A nanobody against the Flavobacterium Regulator of RpoS

An arginine stands out on one helix of the Regulator of RpoS from Flavobacterium, with glutamates on the following turns and a strand nearby. This was the site for a series of nanobody variants. All structures and effects on binding were predicted by a model, and none was measured.

Target sequence: MKFNNVFVVDDDKIHHFIIRKLLESNDIAIEPVFFENGLDAINDLKEKINNGDILPDLILLDINMPVLDGWQFLEEYIGLRIKTTQQIVIHIISSSDSRIDIERAESYKDIVGNYFVKPMTSDAIKSIFLS

Starting nanobody: EVQLLESGGGEVQPGGSLRLSCAASGFTFSSNEMHWYRQAPGKQREWVSTIDTGGDTDYASSVKGRFTISRDNAKNTLYLQMSSLRAEDTAVYYCAKYDIDRPIGLVIWYWGQGTLVTVKP

Here is the predicted structure of the unmutated complex.
């Protein structure tokens, strides 16, 4: 298994359910921590860094979220990244296939791995977790 | 197979002009948005300009008014006309496009090898 500690940051509870079912159906024995907005996720990371706790090794990040969106999450994460040597893989998972969002994500290529357009599929889950 | 081949780079004095070209093959050029990116030494690759299938254009603020993107769908060629060049425009310029692999939703970028533009005093 490629990852042990997974965050899913997405305000859509239907998407949380879909990811859980896709992991189960592909026999991936990982229980992600689900966050409904970027602020809760970034605060959890800050707390873990301050306490010396183990960070997630994968974050699946939605863009359009209330309170703190995915772009704001990435900007906050840049500031946190320098405080730890642990590597976190971040993939964007978004309903947006707009040129502007795809171009903007490319400007974060130093910290963002891939951009996946929803809906999340079994093949996408396999690509992320098993390859 | 998608192939993008840039040309037209070279050395130029400040205030000068260059025209970059990108020969495209392996896909339906007229059905694809096309992009120019650039990468200066020691810096991240940055977006320069985009032209959509309808010919609408967009530019980074640092180049707006000085650079003009265009396309010739009959020749499968993308262009970047650069004028009023400055030292900070020195970079490798890349022609680019992306596809979305719909079975998995993955965004895949395709890049040319790049063409070097050097602006020297």
């Amino acid at each position: 298994m490629k990852f042990n500690n997974v965050f899913v940051v997405d305000d859509d509870k239907i998407h949380h359910f879909i990811i859980r079912k896709l992991l189960e159906s592909n026999d991936i024995a990982i229980e992600p921590v689900f966050f409904e907005n970027g602020l809760d996720a970034i605060n959890d990371l800050k707390e873990k860094i301050n306490n010396g706790d183990i960070l997630p090794d994968l974050i699946l990040l939605d863009i359009n979220m209330p309170v703190l969106d995915g772009w704001q999450f990435l900007e906050e994460y840049i500031g946190l990244r320098i405080k730890t040597t642990q590597q976190i893989v971040i993939h964007i998972i978004s309903s947006s296939d707009s040129r502007i969002d795809i171009e903007r994500a490319e400007s974060y290529k130093d910290i963002v791995g891939n951009y996946f357009v929803k809906p999340m599929t079994s093949d996408a889950i396999k690509s992320i977790f098993l390859s | 197979e998608v192939q993008l081949l840039e040309s037209g780079g070279g050395e130029v004095q400040p205030g000068g002009s260059l025209r970059l070209s990108c020969a495209a093959s392996g896909f339906t050029f007229s059905s694809n948005e096309m992009h120019w990116y650039r990468q200066a030494p020691g810096k991240q690759r940055e977006w320069v300009s985009t032209i959509d299938t309808g010919g609408d254009t967009d530019y980074a603020s640092s180049v707006k008014g000085r650079f003009t993107i265009s396309r010739d769908n009959a020749k499968n060629t993308l262009y970047l006309q650069m004028s009023s060049l400055r030292a900070e425009d020195t970079a490798v310029y890349y022609c680019a496009k992306y596809d979305i692999d719909r079975p998995i939703g993955l965004v895949i970028w395709y890049w040319g090898q790049g063409t070097l533009v050097t602006v020297k005093p």

Numbering runs sequentially along each chain, without an antibody scheme. At the start, the binder's CDR1 and CDR2 faced target R99, that arginine, and nearby E103, while CDR3 lay along target strand N114 to V117. Each round was compared with the parent sequence, the best design up to that point.

Round 1. L106V/V107L scored far below the parent sequence. Binder L106 had rested against target N114 and F116, while binder V107 touched target I102 and Y115 and paired with the backbone of the latter. The variant could not be placed reliably, suggesting that shape mattered here as well as hydrophobicity, though neither edit was isolated.

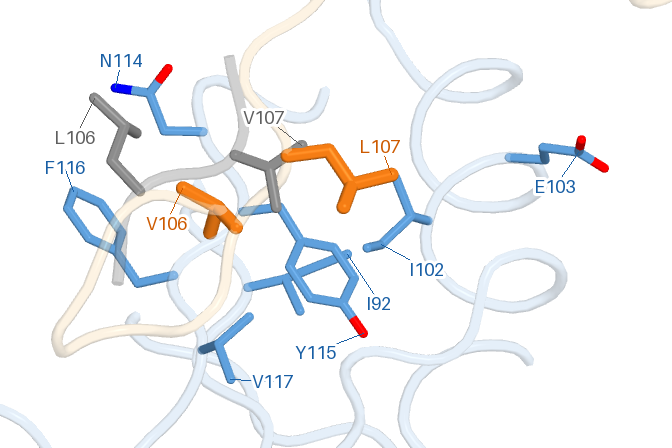
L106V/V107L laid onto the earlier pose near target I102 and N114 to V117, with old side chains gray, new ones orange and target residues blue. Each close-up shows one of several predicted models, with close polar atoms joined by dashes; a bond that most other predictions lack is treated as absent in the text.

Round 2. L106R was predicted to be harmful. The arginine kept the contacts with target N114 and F116 and added a hydrogen bond to S127. However, binder P103 lost its backbone hydrogen bond to target T121, and binder R45 approached the similarly charged target K109. Leucine probably suited the neighboring aromatic ring better than a charged side chain did.

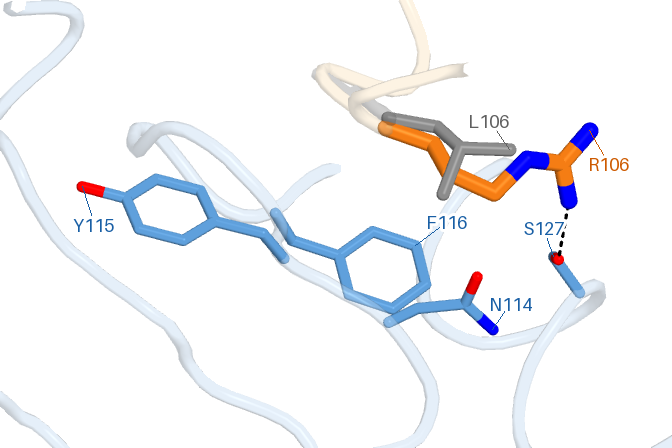
L106R with target N114, Y115, F116 and S127.

Round 3. With V107Y, predicted affinity was much lower. No dependable binding geometry emerged. Valine had fitted between target I102 and Y115, where a bulky ring may have kept the two backbones from pairing.

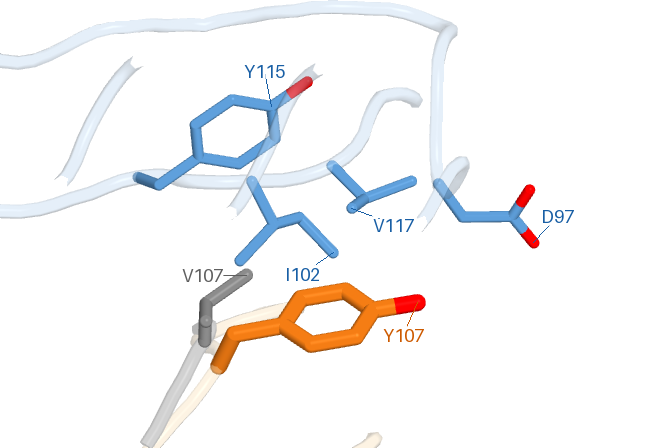
V107Y with target D97, I102, Y115 and V117.

Round 4. T50D/W109K was predicted to destabilize the complex severely. Binder T50 had touched target R99 and hydrogen-bonded to E103, while binder W109 covered target I102 and hydrogen-bonded to E106. The variant's placement was uncertain. Aspartate may have repelled E103, and lysine lacks tryptophan's broad packing surface.

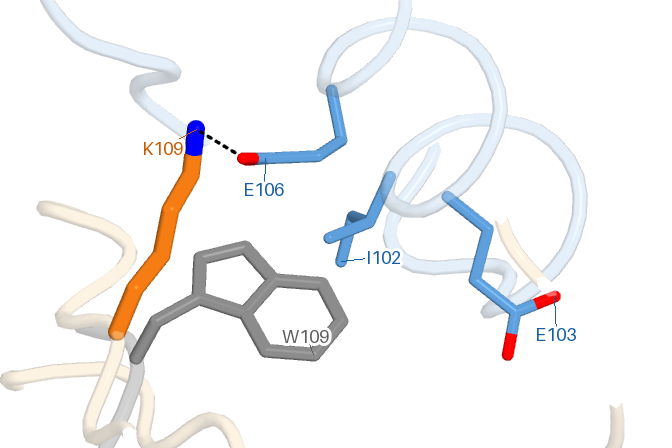
W109K with target I102, E103 and E106.

Round 5. P103R scored above the parent sequence. Proline had offered a backbone hydrogen bond to target T121, whereas arginine formed a salt bridge with target D123. Pairing with this acidic side chain probably explained the gain, and P103R was carried forward.

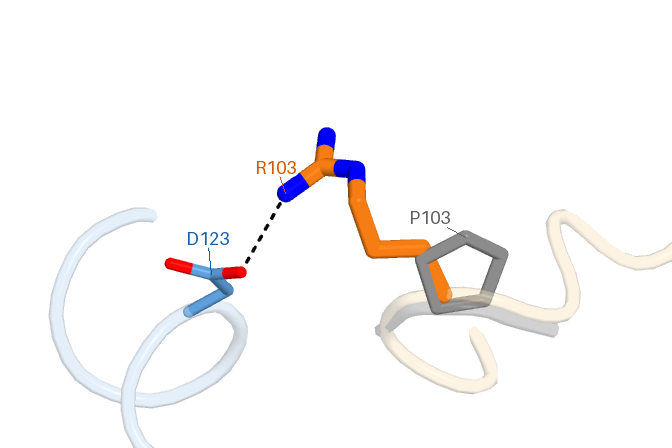
P103R with target D123.

Round 6. The predicted effect of D58L/R103Q was strongly negative. Binder D58 and R103 had formed salt bridges with target R99 and D123, respectively, but their replacements only grazed target R99 and T121. Lost charge pairing was the likely cause, with each edit's share unknown.

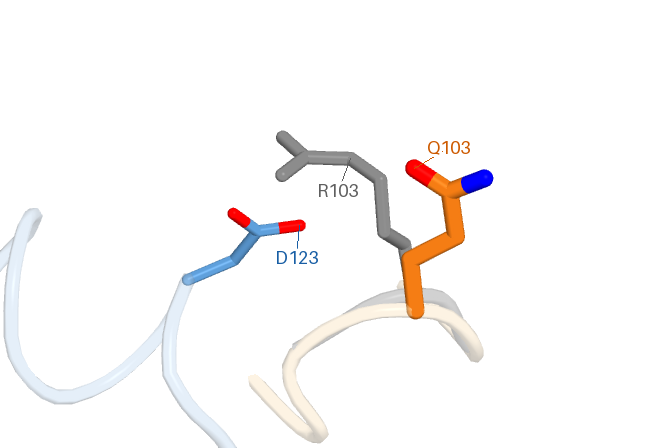
R103Q with target D123.

Round 7. G105A/L106W scored far below the parent sequence. Binder G105 had paired with the backbone of target V117, beside the leucine that lay on target N114 and F116. The model found no convincing arrangement for the variant. Tryptophan may have crowded the strand, although alanine could also have contributed.

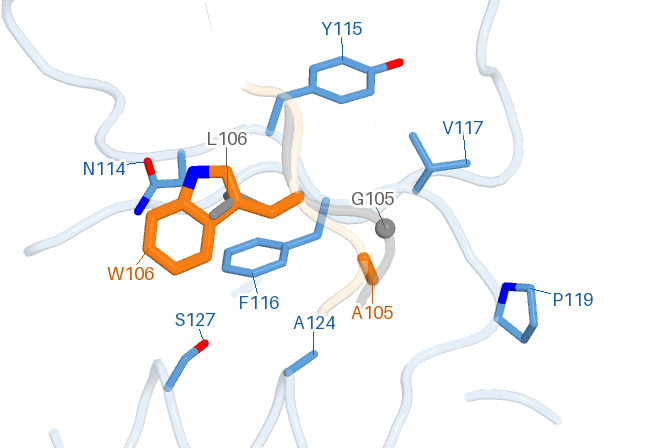
G105A/L106W with target N114 to V117, P119, A124 and S127.

Round 8. E33Y/V107W was predicted to be very harmful. Binder E33 only brushed target R99 in this parent sequence, whereas binder V107 nestled against target I102 and Y115. No reliable complex was obtained. Given round 3, the large ring at 107 was the likelier cause.

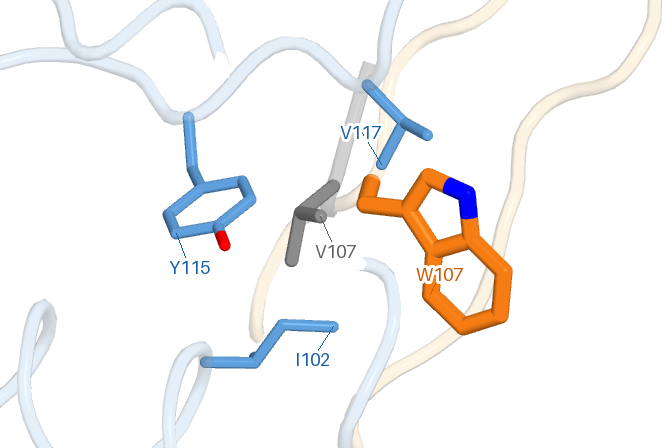
V107W laid onto the earlier pose, with target I102, Y115 and V117.

Round 9. Predicted affinity was far lower with W109R. Tryptophan had spread across target I102, E103 and E106, hydrogen-bonding to the last. Arginine might seem a natural partner for glutamates, yet it left the binding mode unresolved. Opposite charge apparently could not replace the ring's fit against the helix.

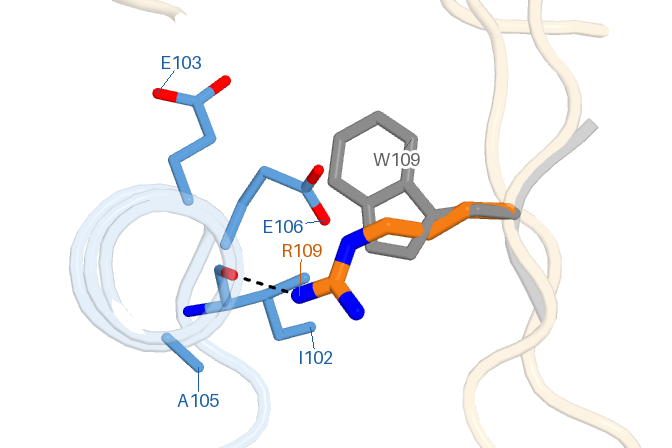
W109R with target I102, E103, A105 and E106.

Round 10. E33Q/H35Y was predicted to stabilize the complex. Binder Q33 settled against target R99, which glutamate had only skimmed. Binder Y35 kept histidine's hydrogen bond to target E103 and leaned on that residue instead of R99. Meanwhile, binder D58 lost its salt bridge and W109 its contact with target E103. Improved packing may have outweighed these losses, and both edits joined the parent sequence.

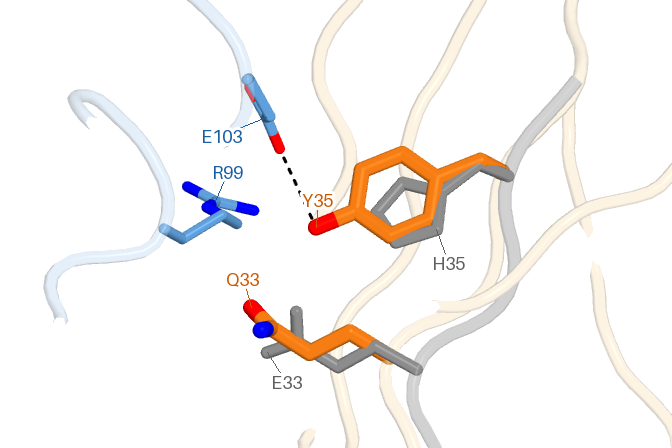
E33Q/H35Y with target R99 and E103.

Round 11. W109K had a strongly negative predicted effect. With the tryptophan that met target I102 and E106 gone, the binder could not be positioned with confidence. This echoed round 9 and suggested that lysine alone could have accounted for round 4.

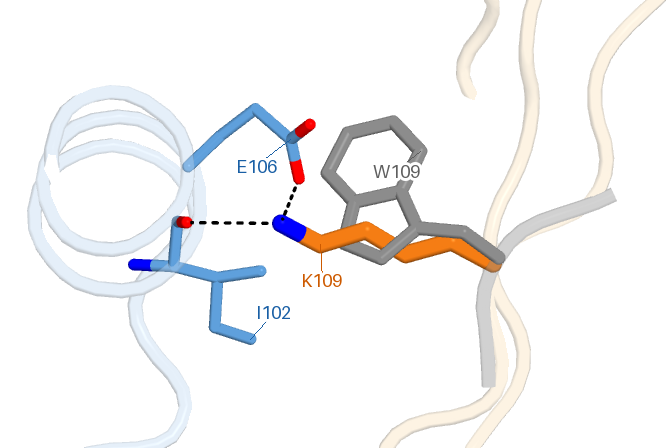
W109K with target I102 and E106.

Round 12. Q33E/Y35I scored below the parent sequence. Isoleucine still touched target E103 but lacked tyrosine's hydrogen bond. Yet binder E33 and D58 gained salt bridges with target R99, and binder W47 gained a hydrogen bond to target E103, so the contacts did not readily explain the decline.

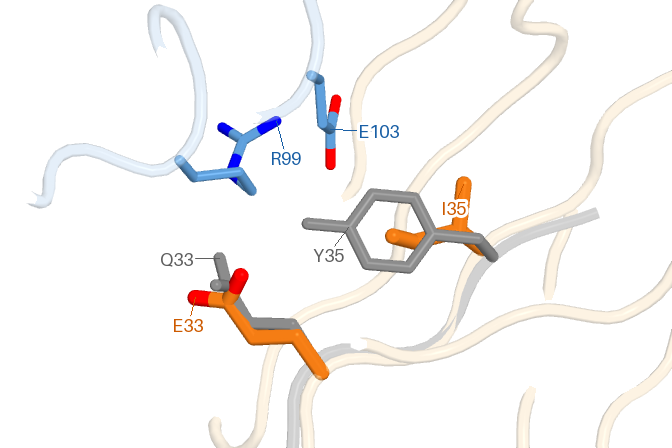
Q33E/Y35I with target R99 and E103.

Round 13. Y35L/Y98Q was predicted to destabilize the complex greatly. Binder Y35 had hydrogen-bonded to target E103, and binder Y98 had lain against target I102. The nanobody adopted a different pose, with both new residues against target I82 and Q98 bonded to the backbone of target R81. Removing both rings may have loosened its hold on the original helix.

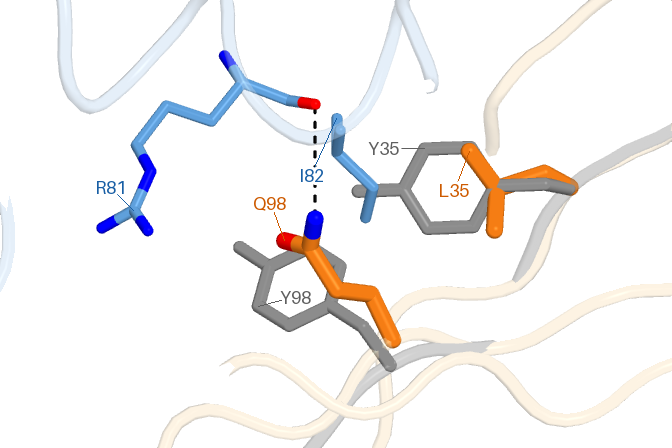
Y35L/Y98Q with target R81 and I82, the old binder laid onto the new pose.

Round 14. For G105V/V107F, predicted affinity was much lower. Both positions had made backbone hydrogen bonds to the target strand, at V117 and Y115, and the variant had no trustworthy placement. Phenylalanine probably crowded position 107 like the earlier rings, while the role of valine at 105 remained unclear.

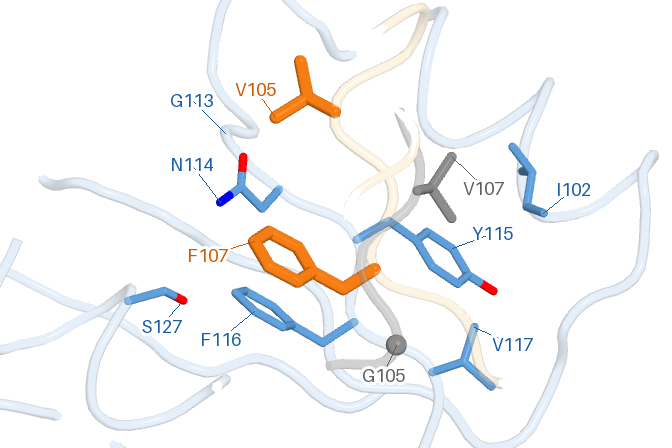
G105V/V107F with target I102, G113 to V117 and S127.

Round 15. Y35N was predicted to be harmless, scoring about level with the parent sequence. Asparagine scarcely reached target E103, but binder W47 gained a hydrogen bond to it, binder D58 paired with target R99, and binder I100 met target I102. These contacts may have offset the loss of tyrosine's bond and packing. The edit was not kept.

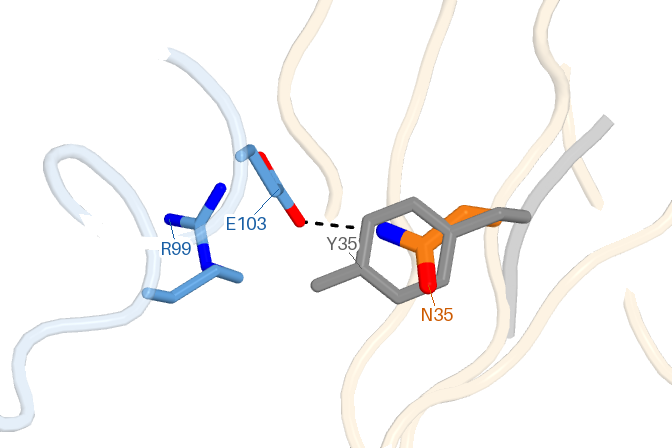
Y35N with target R99 and E103.

Round 16. The predicted effect of R102D/L106R was negative. Binder position 102 made no lasting contact before or after, R106 still lay against target N114 and F116, and binder R103 gained a backbone hydrogen bond to target T121. These contacts offered little explanation, but round 2 pointed toward L106R.

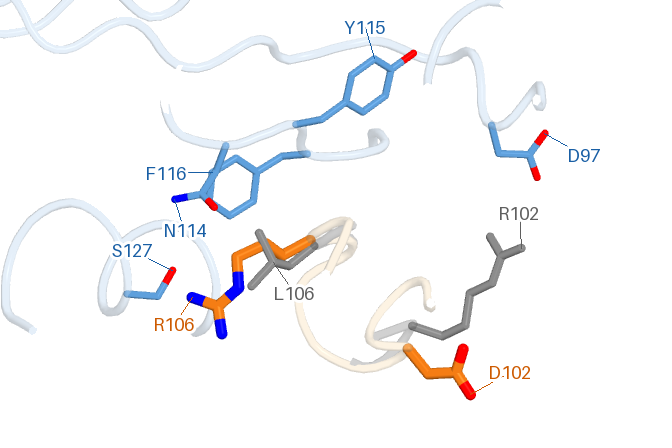
R102D/L106R with target D97, N114, Y115, F116 and S127.

Round 17. Y35R/G105N was predicted to be helpful. Binder R35 replaced tyrosine's hydrogen bond with a salt bridge to target E103. Binder N105 preserved the backbone pairing with target V117, added packing there and hydrogen-bonded to the backbone of target P119. Binder Y37 and W47 also gained hydrogen bonds to target E103, and binder D58 paired with target R99 as Q33 withdrew. Either edit could have driven the gain, and both were kept.

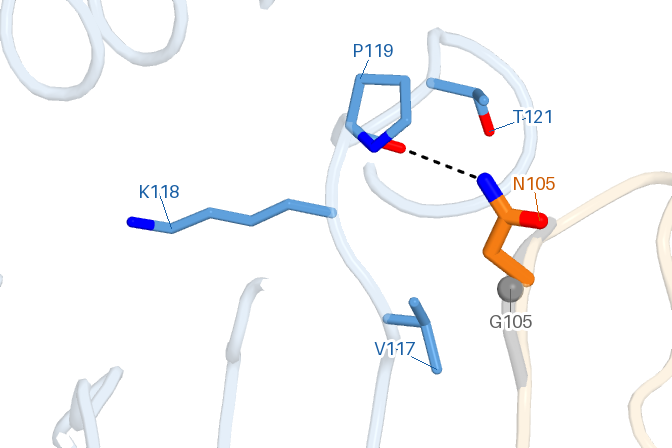
G105N with target V117, K118, P119 and T121.

The best design overall carried E33Q/H35R/P103R/G105N and scored far above the start, with a confidently predicted interface.

Final nanobody: EVQLLESGGGEVQPGGSLRLSCAASGFTFSSNQMRWYRQAPGKQREWVSTIDTGGDTDYASSVKGRFTISRDNAKNTLYLQMSSLRAEDTAVYYCAKYDIDRRINLVIWYWGQGTLVTVKP

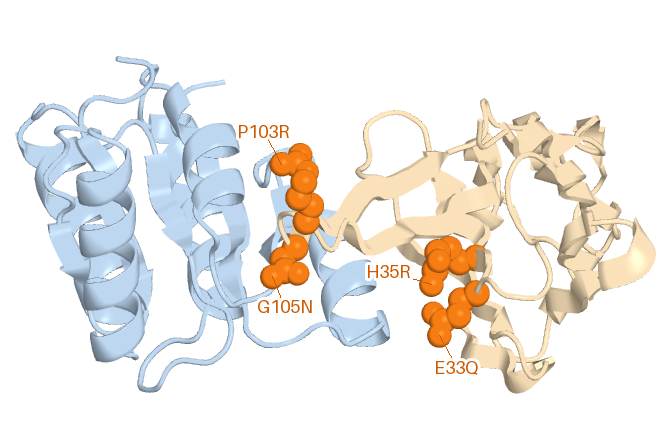
The whole final complex, with the target pale blue, the binder pale orange and side chains that differ from the start as orange spheres.

The predictions favored a binder whose CDR3 paired with the target strand through the backbones of positions 105 and 107. They preferred leucine at 106 against target F116, compact valine at 107 between target I102 and Y115, and tryptophan at 109 across target I102 and E106. Glycine or asparagine fitted at 105, and the best design retained Y98 against target I102.

Around that core, they favored complementary charges, most clearly binder R103 opposite target D123. The best design also paired binder R35 with target E103 and binder D58 with target R99, although neither pairing was tested alone, and tyrosine or asparagine also served at 35. The predictions argued against aromatic bulk at 107, arginine at 106 and positive side chains at 109, and, less certainly, against aliphatic residues at 35.